# Shaping a minibinder against a Brevibacterium protein

The target is the Activator of Hsp90 ATPase homologue 1/2-like C-terminal domain-containing protein from Brevibacterium.

Target sequence: MTATISLGADIEHPVAAVWNAFADTGQRVRWGVPEGEEMVCDIDEFRPGGSIRARCGSPGALEFVSTGQYCALVTERHIVTTETLTRDDEILSTAIITWTLTATSTGTRVELVDQVVSFVGQGMIDGHRNGHDICLRQLGEFLNS

Starting binder: MRIDSEITVTPEDDDEPVTFSVTYESDDPPDPEMTDSTDNYDYEAYFEPDGGGGFDLLIEPERR

A model of the two together, with the target as the first chain:
């Protein structure tokens, strides 16, 4: 099962501040996971070709492992990653995720496209969309704080 | 915050995609249900509160 997921929002913050929220691991773990969950980045090599490994889920039980690479980074414009999500060494999904930042008169337009293959049906597709939706809203809230 | 979103889904045994589009603001909930159909599938899509001031979309494909 495959899907293409697109989300977009306007964030009233400069593009440099939005970019830093992605580039700084300490910032990304505060907004990049739904409230009440936890993300620990074991590897976060923020450069073209850099490796990514994160564990996420309920606090004390980070059952999901996300692995991938930064495929492309264009400062203050694009972040392109791959992601393979596993649980108990079983592959649940694999994706290419493209974030696009565009400076606007009032802040930054943030857009994402997630191209995903689910090996476990529609619920994983829903989870990708819903996770991105929550995190986009949290990104705005994080930058406001 | 105003969020616009689109999702296109293709089941493994079908080449015919289905697309759902929604735009909402956190204080303006979207329509609670959407439906569509392809040659092989009927779809129901529901919005549920996520507990944090937003909405989850749940898509339920049913093969005919």

Every structure here is computed, and every binding outcome is inferred from those structures rather than measured.

## Contacts with the target's N-terminus and helix

The first round puts lysine in place of binder Glu12, which rests on target Met1, and serine in place of Leu57, which lies against target Arg129 and hydrogen-bonds through its backbone to Asn130. The predicted effect is strongly negative, and the starting sequence remains the working design. No reliable bound arrangement emerges, perhaps because serine is too small and polar to cover the arginine's hydrocarbon stem.

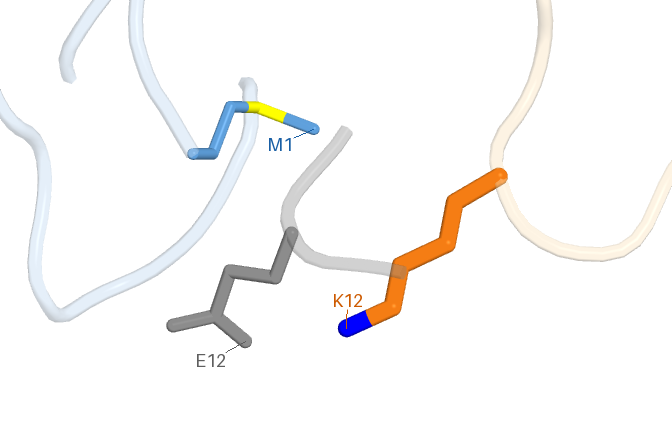
Lysine (orange) in place of Glu12 (gray) near target Met1 (blue), with the variant overlaid on the earlier pose. Each close-up shows one of several predicted models, with close polar atoms joined by dashes; only those that persist from model to model count as bonds in the text.

Next come proline in place of Glu12, beside target Met1, and valine in place of Ile59, which touches target Gln122 and makes a backbone hydrogen bond to Asp126. The modelled interface improves, and both swaps enter the working design. Both positions keep their contacts, and binder Val9 gains target Gln122, although binder Asp50 loses its salt bridge to target Arg137. Proline may stiffen the loop, but neither swap is tested alone.

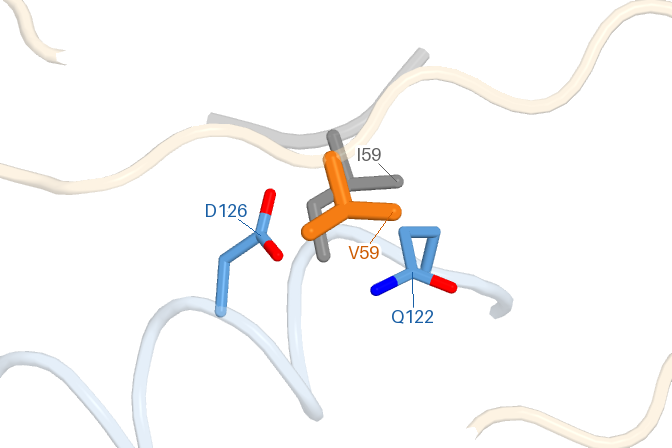
Valine in place of Ile59, with target Gln122 and Asp126.

## The binder's body and its pairing strand

Aspartate in place of Glu33 and glutamate in place of Met34 alter binder residues with no lasting target contact. The pair is predicted to be very damaging, leaving the binder without a dependable placement. Contacts do not explain this; a new charge in the strand at position 34 might disturb the fold.

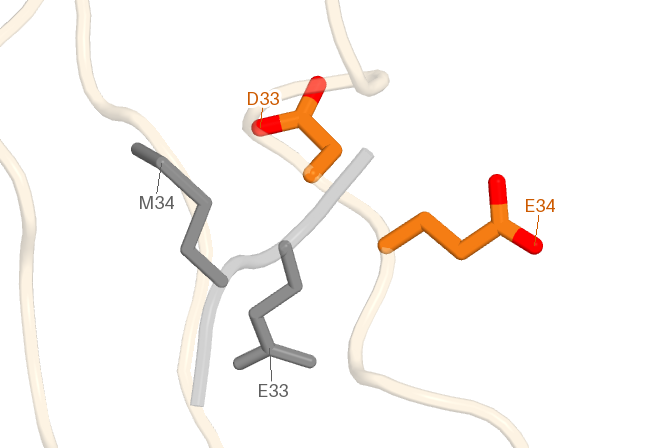
Aspartate and glutamate in place of Glu33 and Met34, overlaid on the earlier pose, with no target residue close enough to show.

Binder Asp4 pairs backbone to backbone with target Gly8 and forms a salt bridge with Arg109. This round combines tyrosine in its place with arginine in place of Asp56, which leans on target Asn130. The variant is predicted to bind worse. The Gly8 pairing and Asn130 contact persist, but tyrosine cannot supply the salt bridge, a plausible source of the loss.

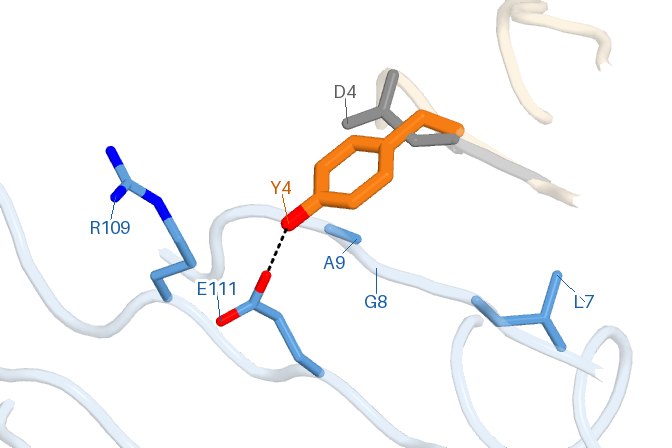
Tyrosine in place of Asp4, with target Gly8, Arg109 and their neighbours.

Glutamate goes in place of Val9, which touches target Met1 and Gln122, and asparagine in place of Val59, which meets target Gln122 and Asp126. The modelled interface deteriorates sharply, and no trustworthy complex forms. The two valines probably make a small nonpolar patch around the target's Gln122, where polar side chains would be costly to shield from water.

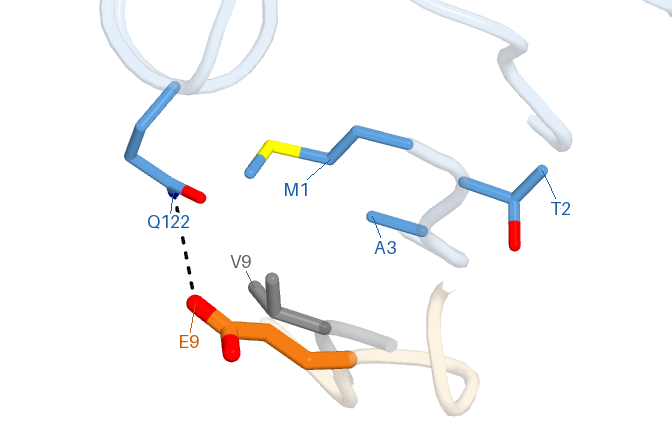
Glutamate in place of Val9, with target Met1, Thr2, Ala3 and Gln122.

Glycine in place of Asp4 and lysine in place of Thr8 change residues whose backbones pair with target Gly8 and Thr4, respectively. These swaps are expected to hurt badly. The binder's position becomes uncertain, possibly because glycine both loosens the pairing strand and removes the charge facing target Arg109.

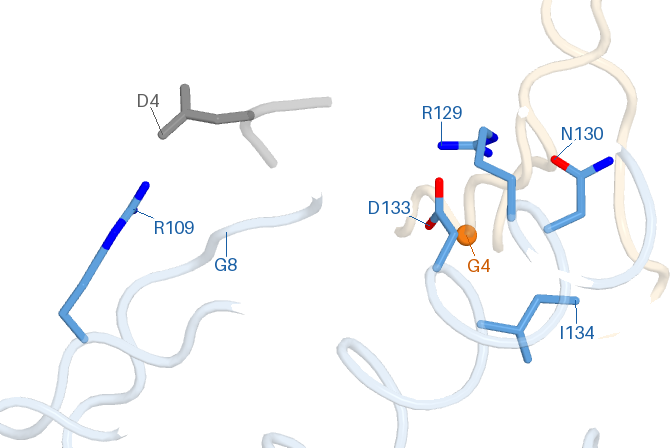
Glycine in place of Asp4, overlaid on the earlier pose, with target residues including Gly8 and Arg109.

The next round tries tyrosine in place of Ile3, which only grazes target Leu7, Gly8 and Asp133, and glutamine in place of Asp4, the partner of target Arg109. Predicted binding is much worse. Gln4 keeps the backbone pairing but trades the salt bridge for a hydrogen bond. Tyr3 settles on target Arg137, while binder Met1 loses target Ala9, Leu136 and Arg137, suggesting that the ring displaces the methionine.

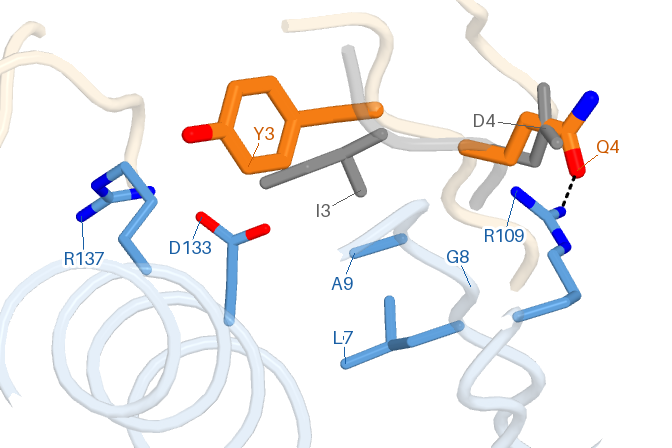
Tyrosine and glutamine in place of Ile3 and Asp4, with target residues including Gly8, Arg109 and Arg137.

Lysine in place of Arg2, which brushes target Gly8 and Ala9, comes with alanine in place of Pro61, which sits against target Gln122. The predicted effect is negative. Lys2 stays at the margin of the interface and Ala61 makes no steady contact, so the missing proline ring is the likelier cause.

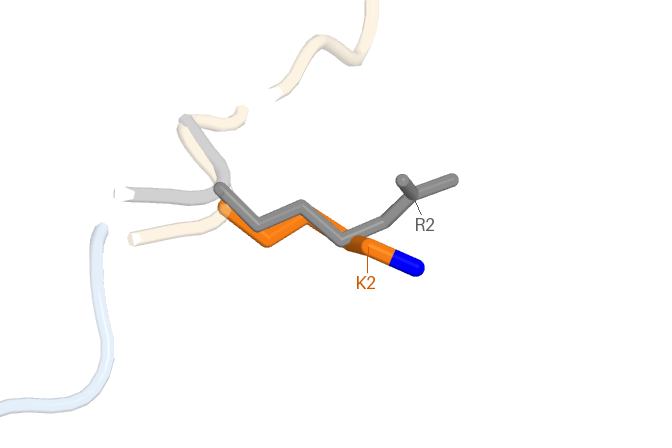
Lysine in place of Arg2, with no target residue near enough to draw.

Along the pairing strand, glutamine goes in place of Glu6 and lysine in place of Thr10, whose backbones bond to target Ser6 and Thr2. The combination is predicted to be severely damaging, and it yields no convincing docked structure. Branched threonine favors an extended strand, so its removal may fray the pairing, though this round cannot separate the swaps.

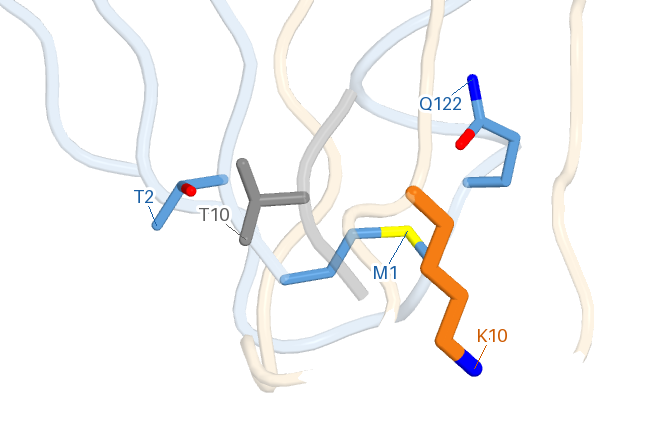
Lysine in place of Thr10, overlaid on the earlier pose, with target Met1, Thr2 and Gln122.

## Between the target's strand and helix

Binder Met1 nestles among target Ala9, Leu136 and Arg137, while binder Asp50 only skims target Ile134. With glycine in place of Met1 and phenylalanine in place of Asp50, the modelled interface deteriorates greatly. Phe50 does lie against target Ile134, but Gly1 holds nothing. The new nonpolar contact apparently cannot compensate for emptying the methionine's site.

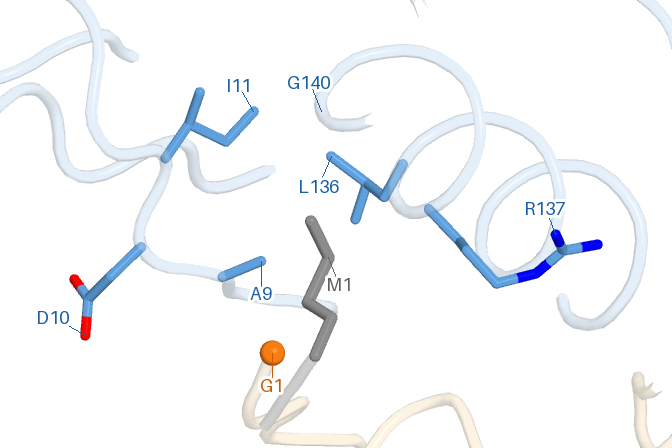
Glycine in place of binder Met1, with target residues including Ala9, Ile11, Leu136 and Arg137.

Tryptophan in place of Ile7, which contacts target Ile5, is paired with lysine in place of Tyr24, which hydrogen-bonds to target Arg129 and Asp133. This design is predicted to bind far worse. Trp7 reaches target Ile5 and Arg129, and binder Ile3 gains contacts, but Lys24 disengages and Val9 loses target Gln122. Both the lost hydrogen bonds and crowding by tryptophan could contribute.

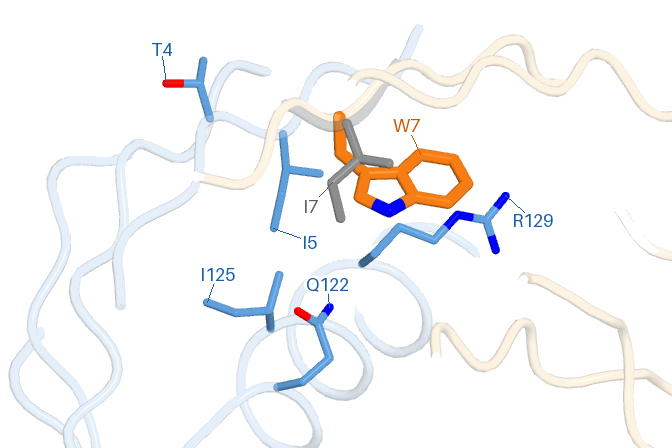
Tryptophan in place of Ile7, with target residues including Ile5, Ile125 and Arg129.

Glutamine is tried again in place of Glu6, opposite target Ser6, now with leucine in place of Gly52, a loop residue without a stable target contact. The pair is predicted to be advantageous and joins the working design. Gln6 keeps the backbone bond, Leu52 covers target Ile134, and binder Asp50 regains its salt bridge to target Arg137. Matching leucine to a nonpolar helix residue probably helps seat the loop.

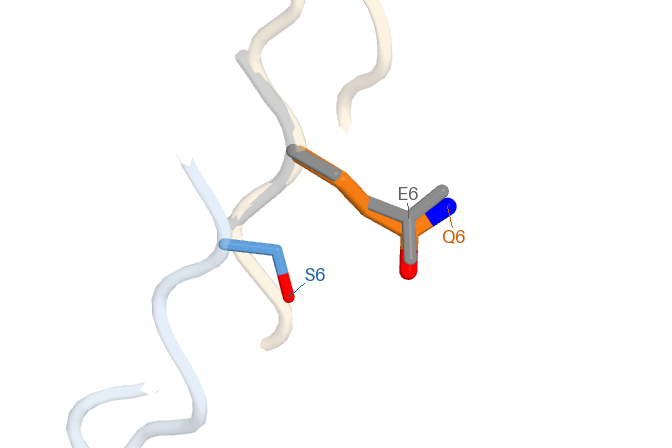
Glutamine in place of Glu6, with target Ser6.

Glutamate then returns in place of Gln6, still opposite target Ser6, alongside arginine in place of Glu44, which has no regular target partner. The swaps are predicted to be tolerated, with about the same result, and the working design stays as it is. Contacts at both positions are unchanged. Position 6 seems indifferent to this exchange, which points to Leu52 for the preceding gain and Lys10 for the earlier loss.

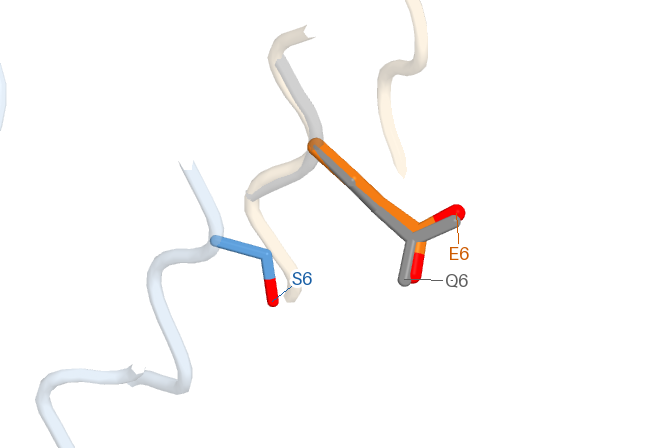
Glutamate in place of Gln6, with target Ser6.

Leucine goes in place of both Asp4, which engages target Gly8 and Arg109, and Ile7, which rests on target Ile5. The change is expected to hurt greatly, and the binder finds no well-defined position. Losing the acid may again matter, and leucine may fit the strand less well than isoleucine, which branches closer to the backbone.

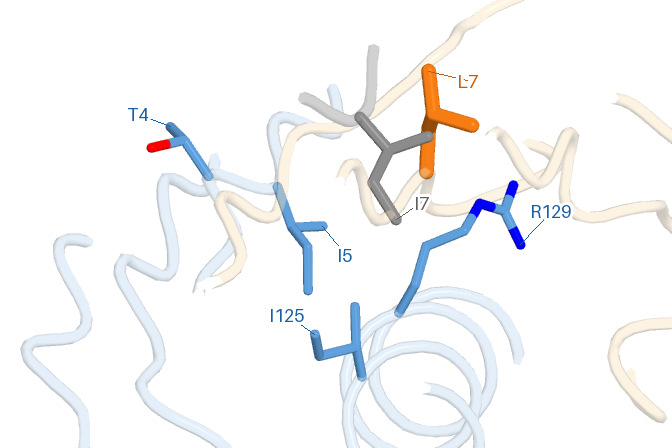
Leucine in place of Ile7, overlaid on the earlier pose, with target Thr4, Ile5, Ile125 and Arg129.

## The polar face of the helix

Arginine in place of Tyr24, the hydrogen-bond partner of target Arg129 and Asp133, accompanies glutamine in place of Leu58, which lightly touches target Asp126 and Asn130. The predicted effect is heavily negative. Gln58 remains peripheral, Arg24 makes no lasting contact, and binder Met1 loses target Leu136. As with lysine, a flexible cation seems unable to replace a hydroxyl held in position by a ring.

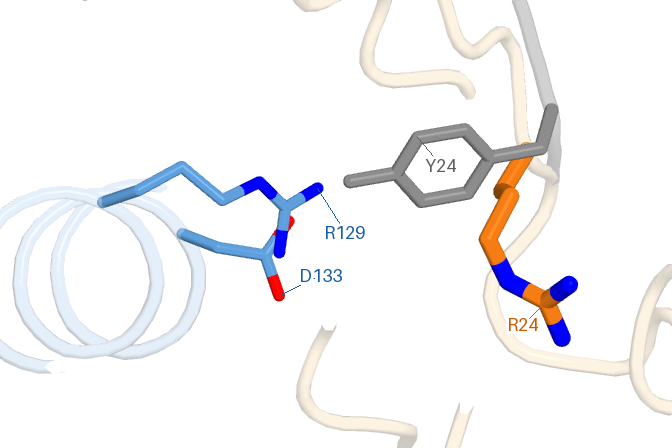
Arginine in place of Tyr24, with target Arg129 and Asp133.

Threonine goes in place of Leu58, at the fringe of target Asp126 and Asn130, and asparagine in place of Val59, against target Gln122 and Asp126. The variant is predicted to bind much worse, with no credible bound geometry. Both rounds containing Asn59 end this way, suggesting a need for a nonpolar side chain there, although neither isolates it.

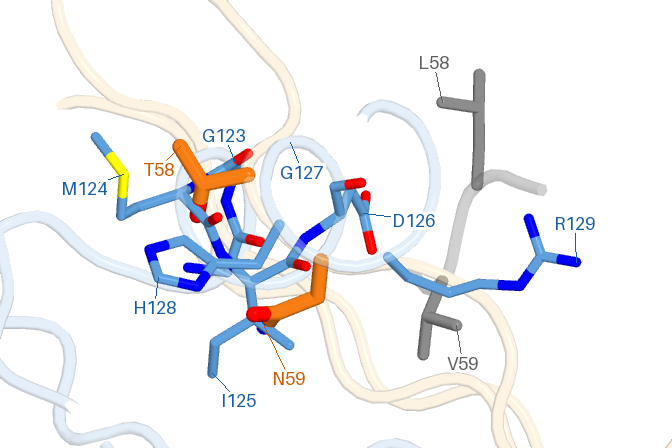
Threonine and asparagine in place of Leu58 and Val59, overlaid on the earlier pose, with target Gln122 through Arg129.

## The interface as a whole

The best design carries glutamine in place of Glu6, proline in place of Glu12, leucine in place of Gly52 and valine in place of Ile59. It is predicted to bind far better than the start, with a confidently modelled interface.

Final binder: MRIDSQITVTPPDDDEPVTFSVTYESDDPPDPEMTDSTDNYDYEAYFEPDGLGGFDLLVEPERR

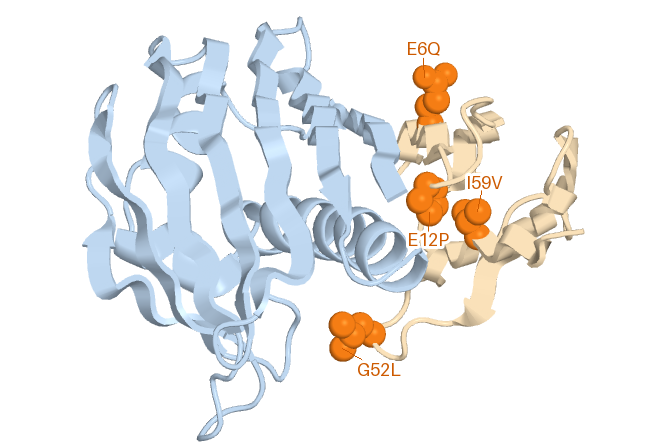
The final complex, with the target pale blue, the binder pale orange and the side chains that differ from the start as orange spheres.

The predictions favor a binder that pairs with the target's N-terminal strand, the backbones of binder positions 4, 6, 8 and 10 bonding to target Gly8, Ser6, Thr4 and Thr2. They favor aspartate at 4 for target Arg109 and threonines at 8 and 10, while position 6 accepts glutamate or glutamine.

Around that strand, the preferred side chains are mostly nonpolar: methionine at 1 among target Ala9, Ile11, Leu136 and Arg137, isoleucine at 7 on target Ile5, proline at 12 on target Met1, and leucine at 52 on target Ile134. The binder's compact Val9, Val59 and Pro61 surround target Gln122. Along the helix, binder Leu57 covers target Arg129, and Tyr24 hydrogen-bonds to target Arg129 and Asp133.

The predictions disfavor polar residues at binder positions 9, 57 and 59, large rings at 3 and 7, cations at 24, and removal of the methionine at 1 or the acid at 4. Even swaps outside the interface can be costly. Because every round combines two swaps, each preference at a single position remains an inference.